# Minibinder variants against a stress-response A/B barrel protein

The target is a stress-response A/B barrel domain-containing protein from the Terrabacteria group.

Target sequence: MADARVLRVLLSSRRAGAPTGKQSVVLQHVVLFAFPADLSGEDAAEMRRQITAWPEEIGGITTLRFGSDITGERTRGHQYLLHMEFDDVDALHRYQKHPVHQRFLQWVLERECVPLAFDYQLDDSTVIPVR

Starting binder: NNEELYEIAKIFFRIQRYLKRYLRKKSGLSSSSSSSDDDDDDFFYDSPDYKKLKKAKKKFIELVVENGGI

Folding the sequences together gives this model.
């Protein structure tokens, strides 16, 4: 029963090449940063400068979003969120091992922030239709 | 795996902050009148105790970077 339903969805989408119903293995890499002391304006600008440069310095990043918390509610001390997409886990691992990223990790650890990471894949089970 | 290392890092940094406050108090910096305006902060940050603390932090961070991935 479930197998036939899943198989039908896959068969109905196989022709189009890029359209809906195509399996996605796009890796979502989400990182939250909690600095024990708020960054100075200079440090906040440096953090953004480094992250902004990554698409030119590190291969395999397909989407990059970086933002500050705006509501100040239930953040548990996290001020910043980084959201990246990669084609697969191998691309994520190359990013993580890249010297540019390792220097950034050192930079945040020097400011006593231990980043919190969460990784998931986009597929039929993770995309919830809304009206 | 990396989860234990990052929990250890959070504990290590908390201890680092506590020790820094303790060493700063121990240095006798109660007010600016104990020295010139900026000398107290410069004196502490040049002290052997603070330099040891900072060096330990640097070495720990190197370990975390070498063994952790985010």
């Amino acid at each position: 029963m479930a197998d036939a339903r899943v198989l039908r969805v896959l068969l109905s989408s196989r022709r189009a090449g890029a359209p809906t119903g195509k399996q996605s293995v796009v890796l979502q890499h989400v990182v939250l940063f909690a600095f024990p002391a708020d960054l100075s304006g200079e440090d906040a600008a440096e953090m953004r400068r480094q992250i902004t440069a990554w698409p030119e310095e590190i291969g395999g990043i397909t989407t990059l979003r970086f933002g500050s918390d705006i509501t100040g509610e239930r953040t548990r001390g996290h001020q910043y969120l980084l959201h990246m997409e990669f084609d697969d886990v191998d691309a994520l691992h190359r990013y993580q091992k890249h010297p540019v990223h390792q220097r950034f990790l050192q930079w945040v650890l020097e400011r006593e922030c231990v980043p919190l990471a969460f990784d998931y894949q986009l597929d039929d089970s993770t995309v919830i239709p809304v009206r | 795996n990396n989860e234990e290392l990052y929990e250890i890092a959070k504990i290590f940094f908390r201890i680092q902050r506590y020790l820094k406050r303790y060493l700063r108090k121990k240095s006798g910096l109660s007010s600016s009148s104990s020295s010139s305006d900026d000398d107290d902060d410069d004196f502490f940050y040049d002290s052997p105790d603070y330099k040891k603390l900072k060096k330990a932090k640097k070495k720990f961070i190197e370990l975390v970077v070498e063994n952790g991935g985010i």

Every structure and effect on binding described here is predicted by computation, not measured.

## 1. Position 17

The first variant has alanine in place of binder Arg17, which rests against target Pro36 and forms a salt bridge with Glu112. Predicted binding is weaker. Alanine makes no lasting contact, probably because it lacks both the reach and the charge. The starting design remains the template for further mutations.

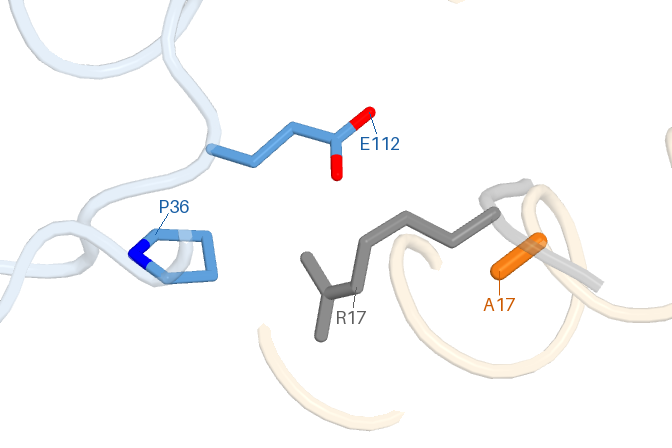
Alanine in place of Arg17 near Pro36 and Glu112, with the old side chain gray, the new one orange and target residues blue. These views use one predicted model apiece and draw its polar contacts as dashes; the discussion ignores those that don't recur across predictions.

## 2. Positions 10 and 65

Isoleucine in place of Lys10 accompanies phenylalanine in place of Val65. Lys10 touches target Val114, while Val65 meets Gln102, Leu105 and Gln106. The variant scores below the template.

Ile10 keeps its partner and Phe65 adds target Leu109, but the binder shifts, and its Arg17, Lys57 and Ile61 each lose some packing. The ring may crowd the target helix, although either mutation could be responsible.

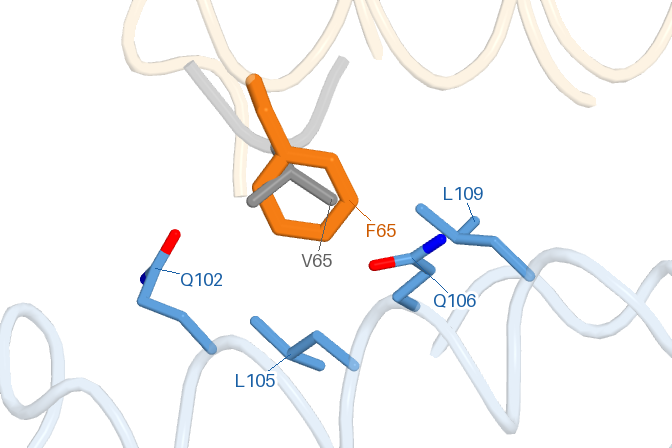
Phenylalanine in place of Val65, with target Gln102, Leu105, Gln106 and Leu109.

## 3. Position 13

This variant tries leucine in place of Phe13, whose ring lies against target Leu109, Glu112 and Val114. The modelled interaction gets much weaker. Leucine retains only Glu112, suggesting that the smaller side chain cannot span the hydrophobic patch between Leu109 and Val114.

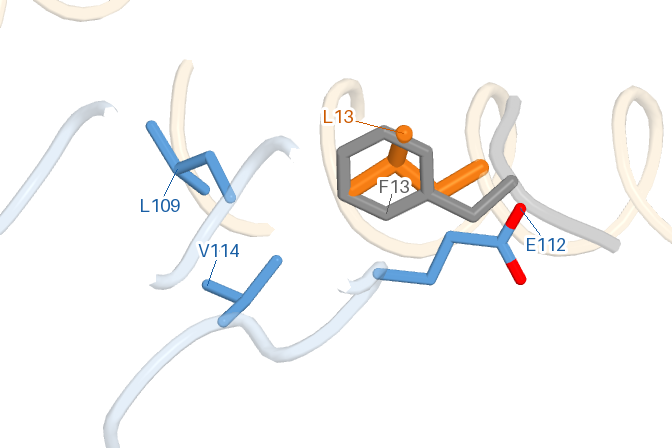
Leucine in place of Phe13, with target Leu109, Glu112 and Val114.

## 4. Position 65

Next comes tryptophan in place of Val65, the third-helix residue facing target Gln102, Leu105 and Gln106. It is predicted to impair binding severely. The binder has no reliable placement, so its contacts cannot be read. As with phenylalanine here, excess bulk is a plausible cause.

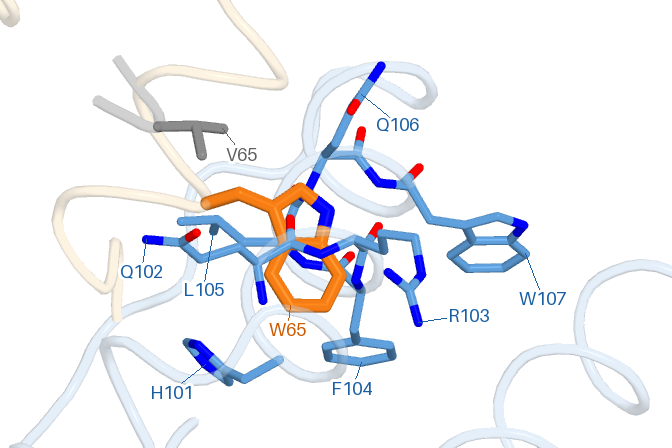
Tryptophan in place of Val65, laid onto the template's pose beside target residues His101 to Trp107.

## 5. Positions 13 and 57

Tyrosine in place of Phe13 is paired with tryptophan in place of Lys57. Phe13 covers target Leu109, Glu112 and Val114. Lys57 lies against Glu110 and Glu112, hydrogen-bonding to the backbone of the former and forming a salt bridge with the latter.

Predicted binding is far weaker, and the binder's position becomes uncertain. A hydroxyl in a hydrophobic patch and a lost positive charge could each contribute.

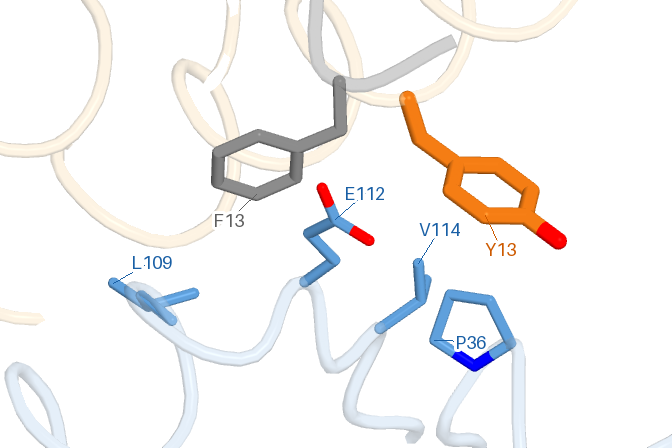
Tyrosine in place of Phe13, with target Pro36, Leu109, Glu112 and Val114.

## 6. Position 61

The mutation is leucine in place of Ile61, which contacts target Gln106, Leu109 and Glu110. The variant scores far below the template. Leu61 loses Gln106, and binder Arg17 stops packing against Pro36 and Glu112. Since the two side chains are isomers, their different branching probably alters how the helix seats.

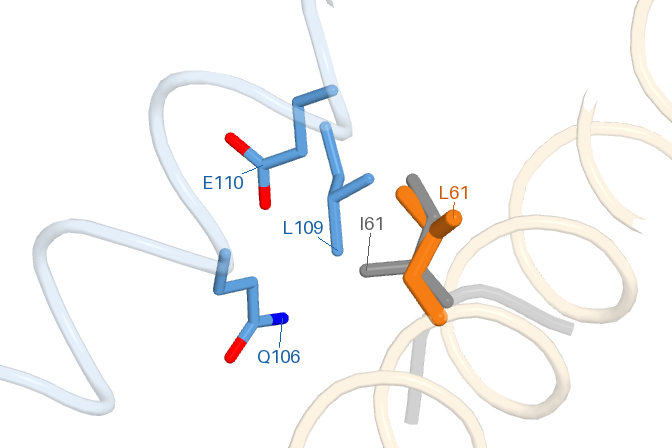
Leucine in place of Ile61, with target Gln106, Leu109 and Glu110.

## 7. Position 16

This variant carries leucine in place of Gln16, a first-helix residue that only grazes target Glu112. Predicted binding is stronger, and the variant becomes the template. Leu16 has no persistent target contact, so the contacts do not explain the gain. It may help stabilize the binder's own fold.

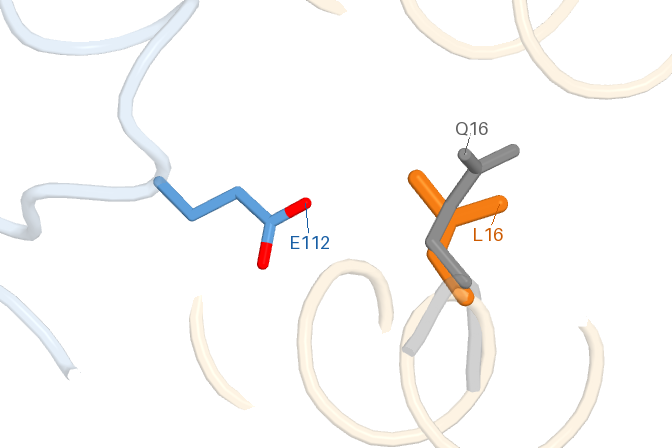
Leucine in place of Gln16, with target Glu112.

## 8. Positions 10 and 61

Leucine in place of Lys10 comes with alanine in place of Ile61. The lysine touches target Val114, and the isoleucine meets Gln106, Leu109 and Glu110. This is expected to be a weaker binder than the template.

Leu10 still touches Val114, but Ala61 keeps only Leu109. Binder Lys58 now reaches Glu110, while binder Ile70 gains Val114 and loses both Val31 and its backbone hydrogen bond to His101. Sparser packing at position 61 is a plausible cause, though neither mutation is tested alone.

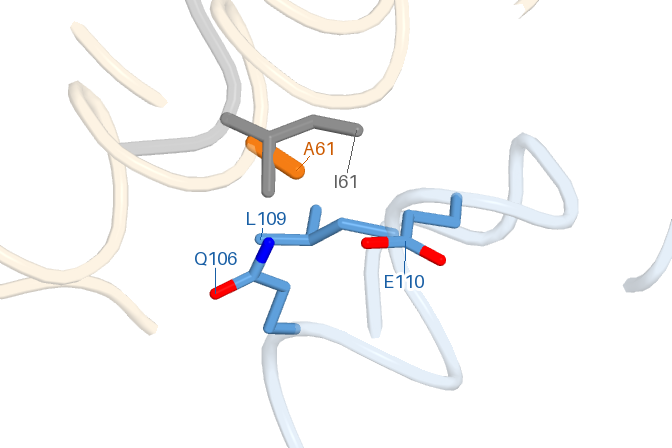
Alanine in place of Ile61, with target Gln106, Leu109 and Glu110.

## 9. Positions 13 and 57

The mutations are tryptophan in place of Phe13 and tyrosine in place of Lys57. The old residues cover target Leu109, Glu112 and Val114, and bond to Glu110 and Glu112, respectively. The modelled interaction gets much weaker, with no dependable binding arrangement. Tryptophan may be too large and tyrosine cannot form the salt bridge, but their effects cannot be separated.

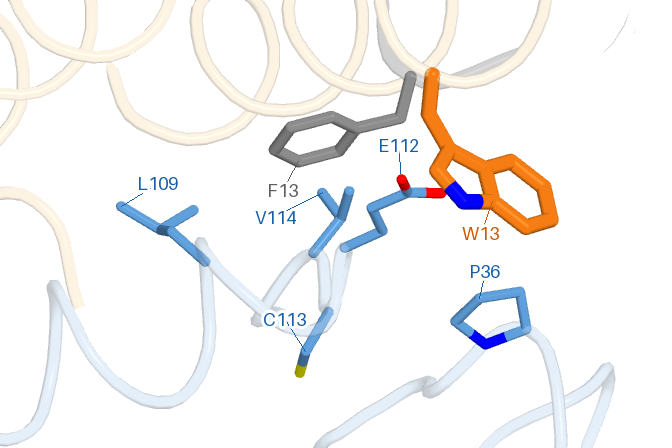
Tryptophan in place of Phe13, laid onto the template's pose near target Pro36, Leu109, Glu112 and Val114.

## 10. Positions 6 and 69

Phenylalanine in place of Tyr6 is combined with serine in place of Gly69. In the template, Tyr6 rests on target Val114 and Pro115, and Gly69, in the binder's tail, brushes Gln96. The pair is predicted to improve binding, and both mutations enter the template.

Phe6 keeps Val114, and Ser69 hydrogen-bonds to Gln96. Binder Ile70 leaves Val31 and moves its backbone hydrogen bond from His101 to Gln96. A less polar ring, a better anchored tail, or both may account for the gain.

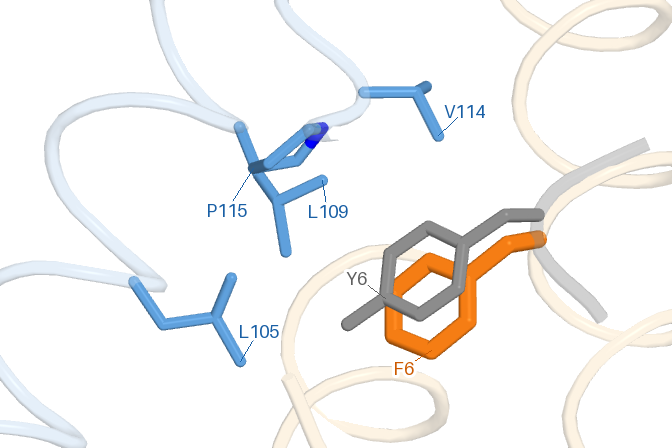
Phenylalanine in place of Tyr6, with target Leu105, Leu109, Val114 and Pro115.

## 11. Positions 63 and 70

Here tryptophan in place of Leu63 joins alanine in place of Ile70. Leu63 makes no regular target contact, whereas Ile70 touches Pro115 and bonds through its backbone to Gln96. Predicted binding is weaker. Trp63 also stays clear of the target, and Ala70 merely skims Gln96. The tail may have lost its hold, though an indirect effect of tryptophan is possible.

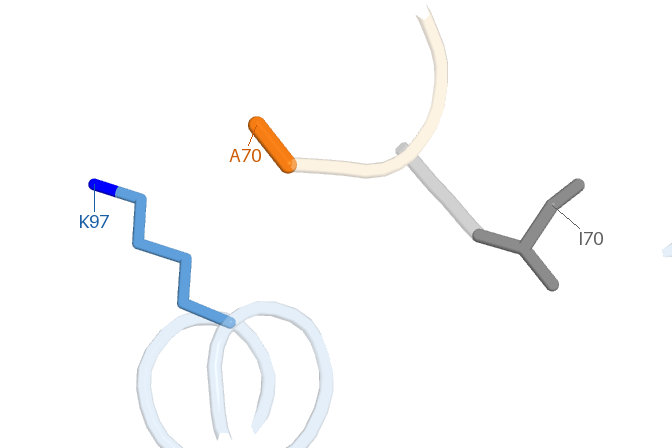
Alanine in place of Ile70 near target Lys97, with the old binder laid onto the new pose.

## 12. Position 6

This variant has histidine in place of Phe6, which sits against target Val114. It scores below the template. His6 keeps that contact, and binder Ile70 gains Leu105. The more polar ring is probably a poorer partner for valine's hydrocarbon side chain.

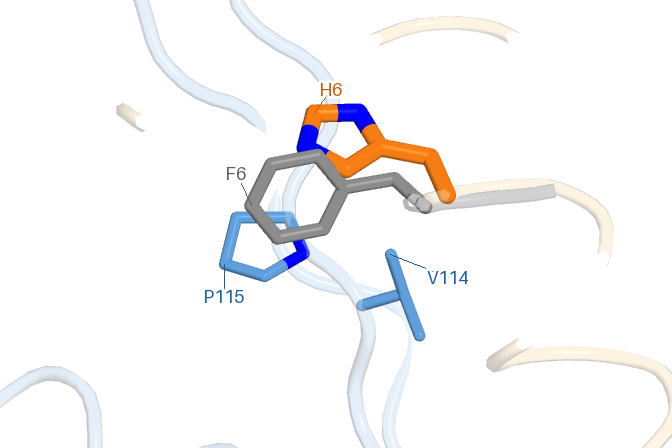
Histidine in place of Phe6, with target Val114 and Pro115.

## 13. Position 13

Tyrosine in place of Phe13 now appears alone, at the site facing target Leu109, Glu112 and Val114. The variant is expected to be a much weaker binder.

Tyr13 keeps Glu112 and Val114 but trades packing against Leu109 for a hydrogen bond to its backbone. Elsewhere in the binder, Phe6 slides from Val114 to Pro115, Ile70 gains Leu105, and Arg17 loses its packing against Pro36 and Glu112. Accommodating the hydroxyl seems to disturb the wider fit, and this mutation could have been enough to cause the loss in variant 5.

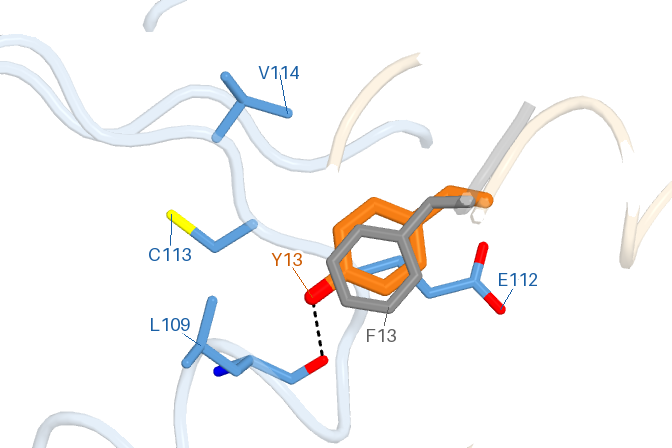
Tyrosine in place of Phe13, with target Leu109, Glu112, Cys113 and Val114.

## 14. Position 70

The mutation is valine in place of Ile70, which touches target Pro115 and makes a backbone hydrogen bond to Gln96. Predicted binding is essentially unchanged, and the template keeps isoleucine. Val70 preserves those interactions and adds Val31 and a backbone bond to His101. Either branched side chain apparently suffices, and the extra contacts bring no clear benefit.

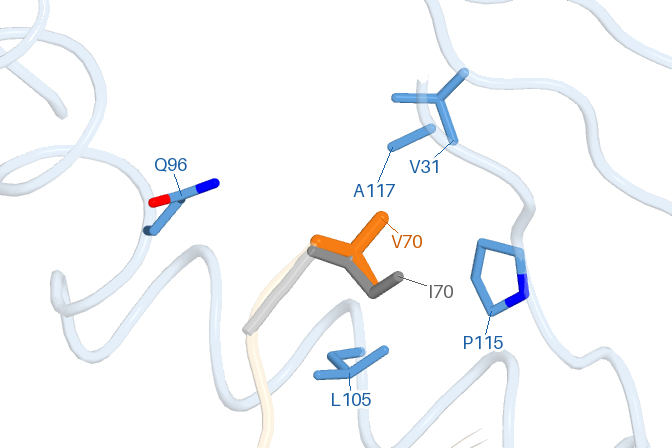
Valine in place of Ile70, with target Val31, Gln96, Leu105, Pro115 and Ala117.

## 15. Position 6

Tyrosine in place of Phe6 restores the original residue beside target Val114 while retaining Ser69. The modelled interaction gets weaker. Tyr6 still touches Val114, but binder Ile70 loses its backbone bond to Gln96. Phenylalanine therefore helps in its own right when Ser69 is present. Together with the histidine result, this suggests a preference for a nonpolar ring.

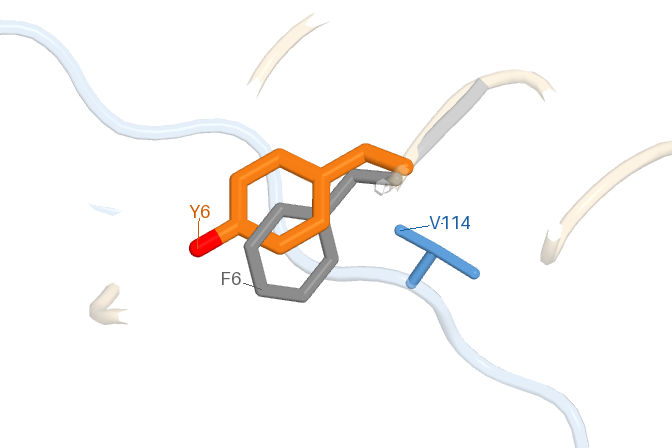
Tyrosine in place of Phe6, with target Val114.

## 16. Position 47

This variant puts threonine in place of Ser47, a loop residue with no sustained target contact. It scores about level with the template and is not carried forward. Thr47 also stays off the target, so its extra methyl group probably has little to influence.

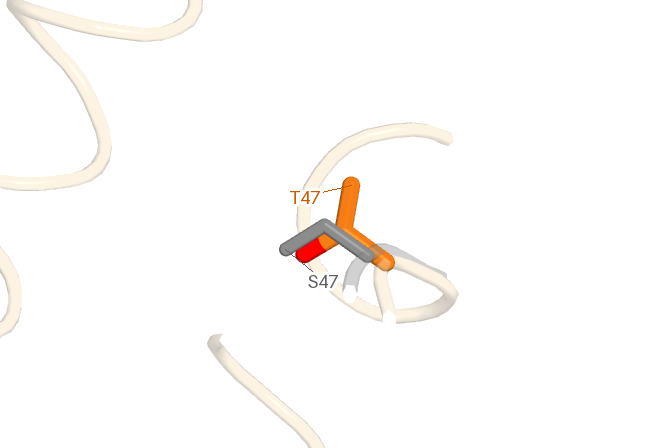
Threonine in place of Ser47, with no target residue close enough to draw.

## The resulting design

Variant 10 is the best overall, carrying Phe6, Leu16 and Ser69. Its predicted binding is far stronger than the starting design's, and its interface is modelled with confidence.

Final binder: NNEELFEIAKIFFRILRYLKRYLRKKSGLSSSSSSSDDDDDDFFYDSPDYKKLKKAKKKFIELVVENGSI

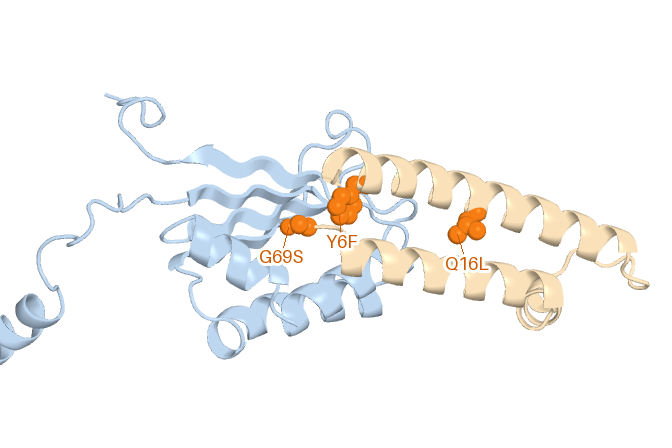
The final complex, with the target pale blue, the binder pale orange and side chains that differ from the start as orange spheres.

## What this target wants from a binder

The predictions favor closely fitted hydrophobic side chains over target Leu109 and Val114. Binder position 13 needs phenylalanine, since both shrinking it and adding a hydroxyl are costly. Position 6 prefers phenylalanine to more polar rings. On the third helix, they favor isoleucine at 61, where even leucine fits poorly, and compact valine at 65 over bulky aromatics. Binder Val64 and Lys10 complete the packing against Leu109 and Val114, respectively.

Beside this patch, the predictions favor positive charge facing target Glu112. Binder Arg17 has direct support, while Lys57 makes a similar salt bridge but is only ever replaced together with Phe13.

In the binder's tail, the favored arrangement has isoleucine or valine at 70 against target Pro115, and Ser69 bonding to Gln96, although serine's own contribution is untested. Leucine at 16 helps without a clear contact. Avoid adding bulk or polar groups to the fitted hydrophobic positions, even when they offer a new contact.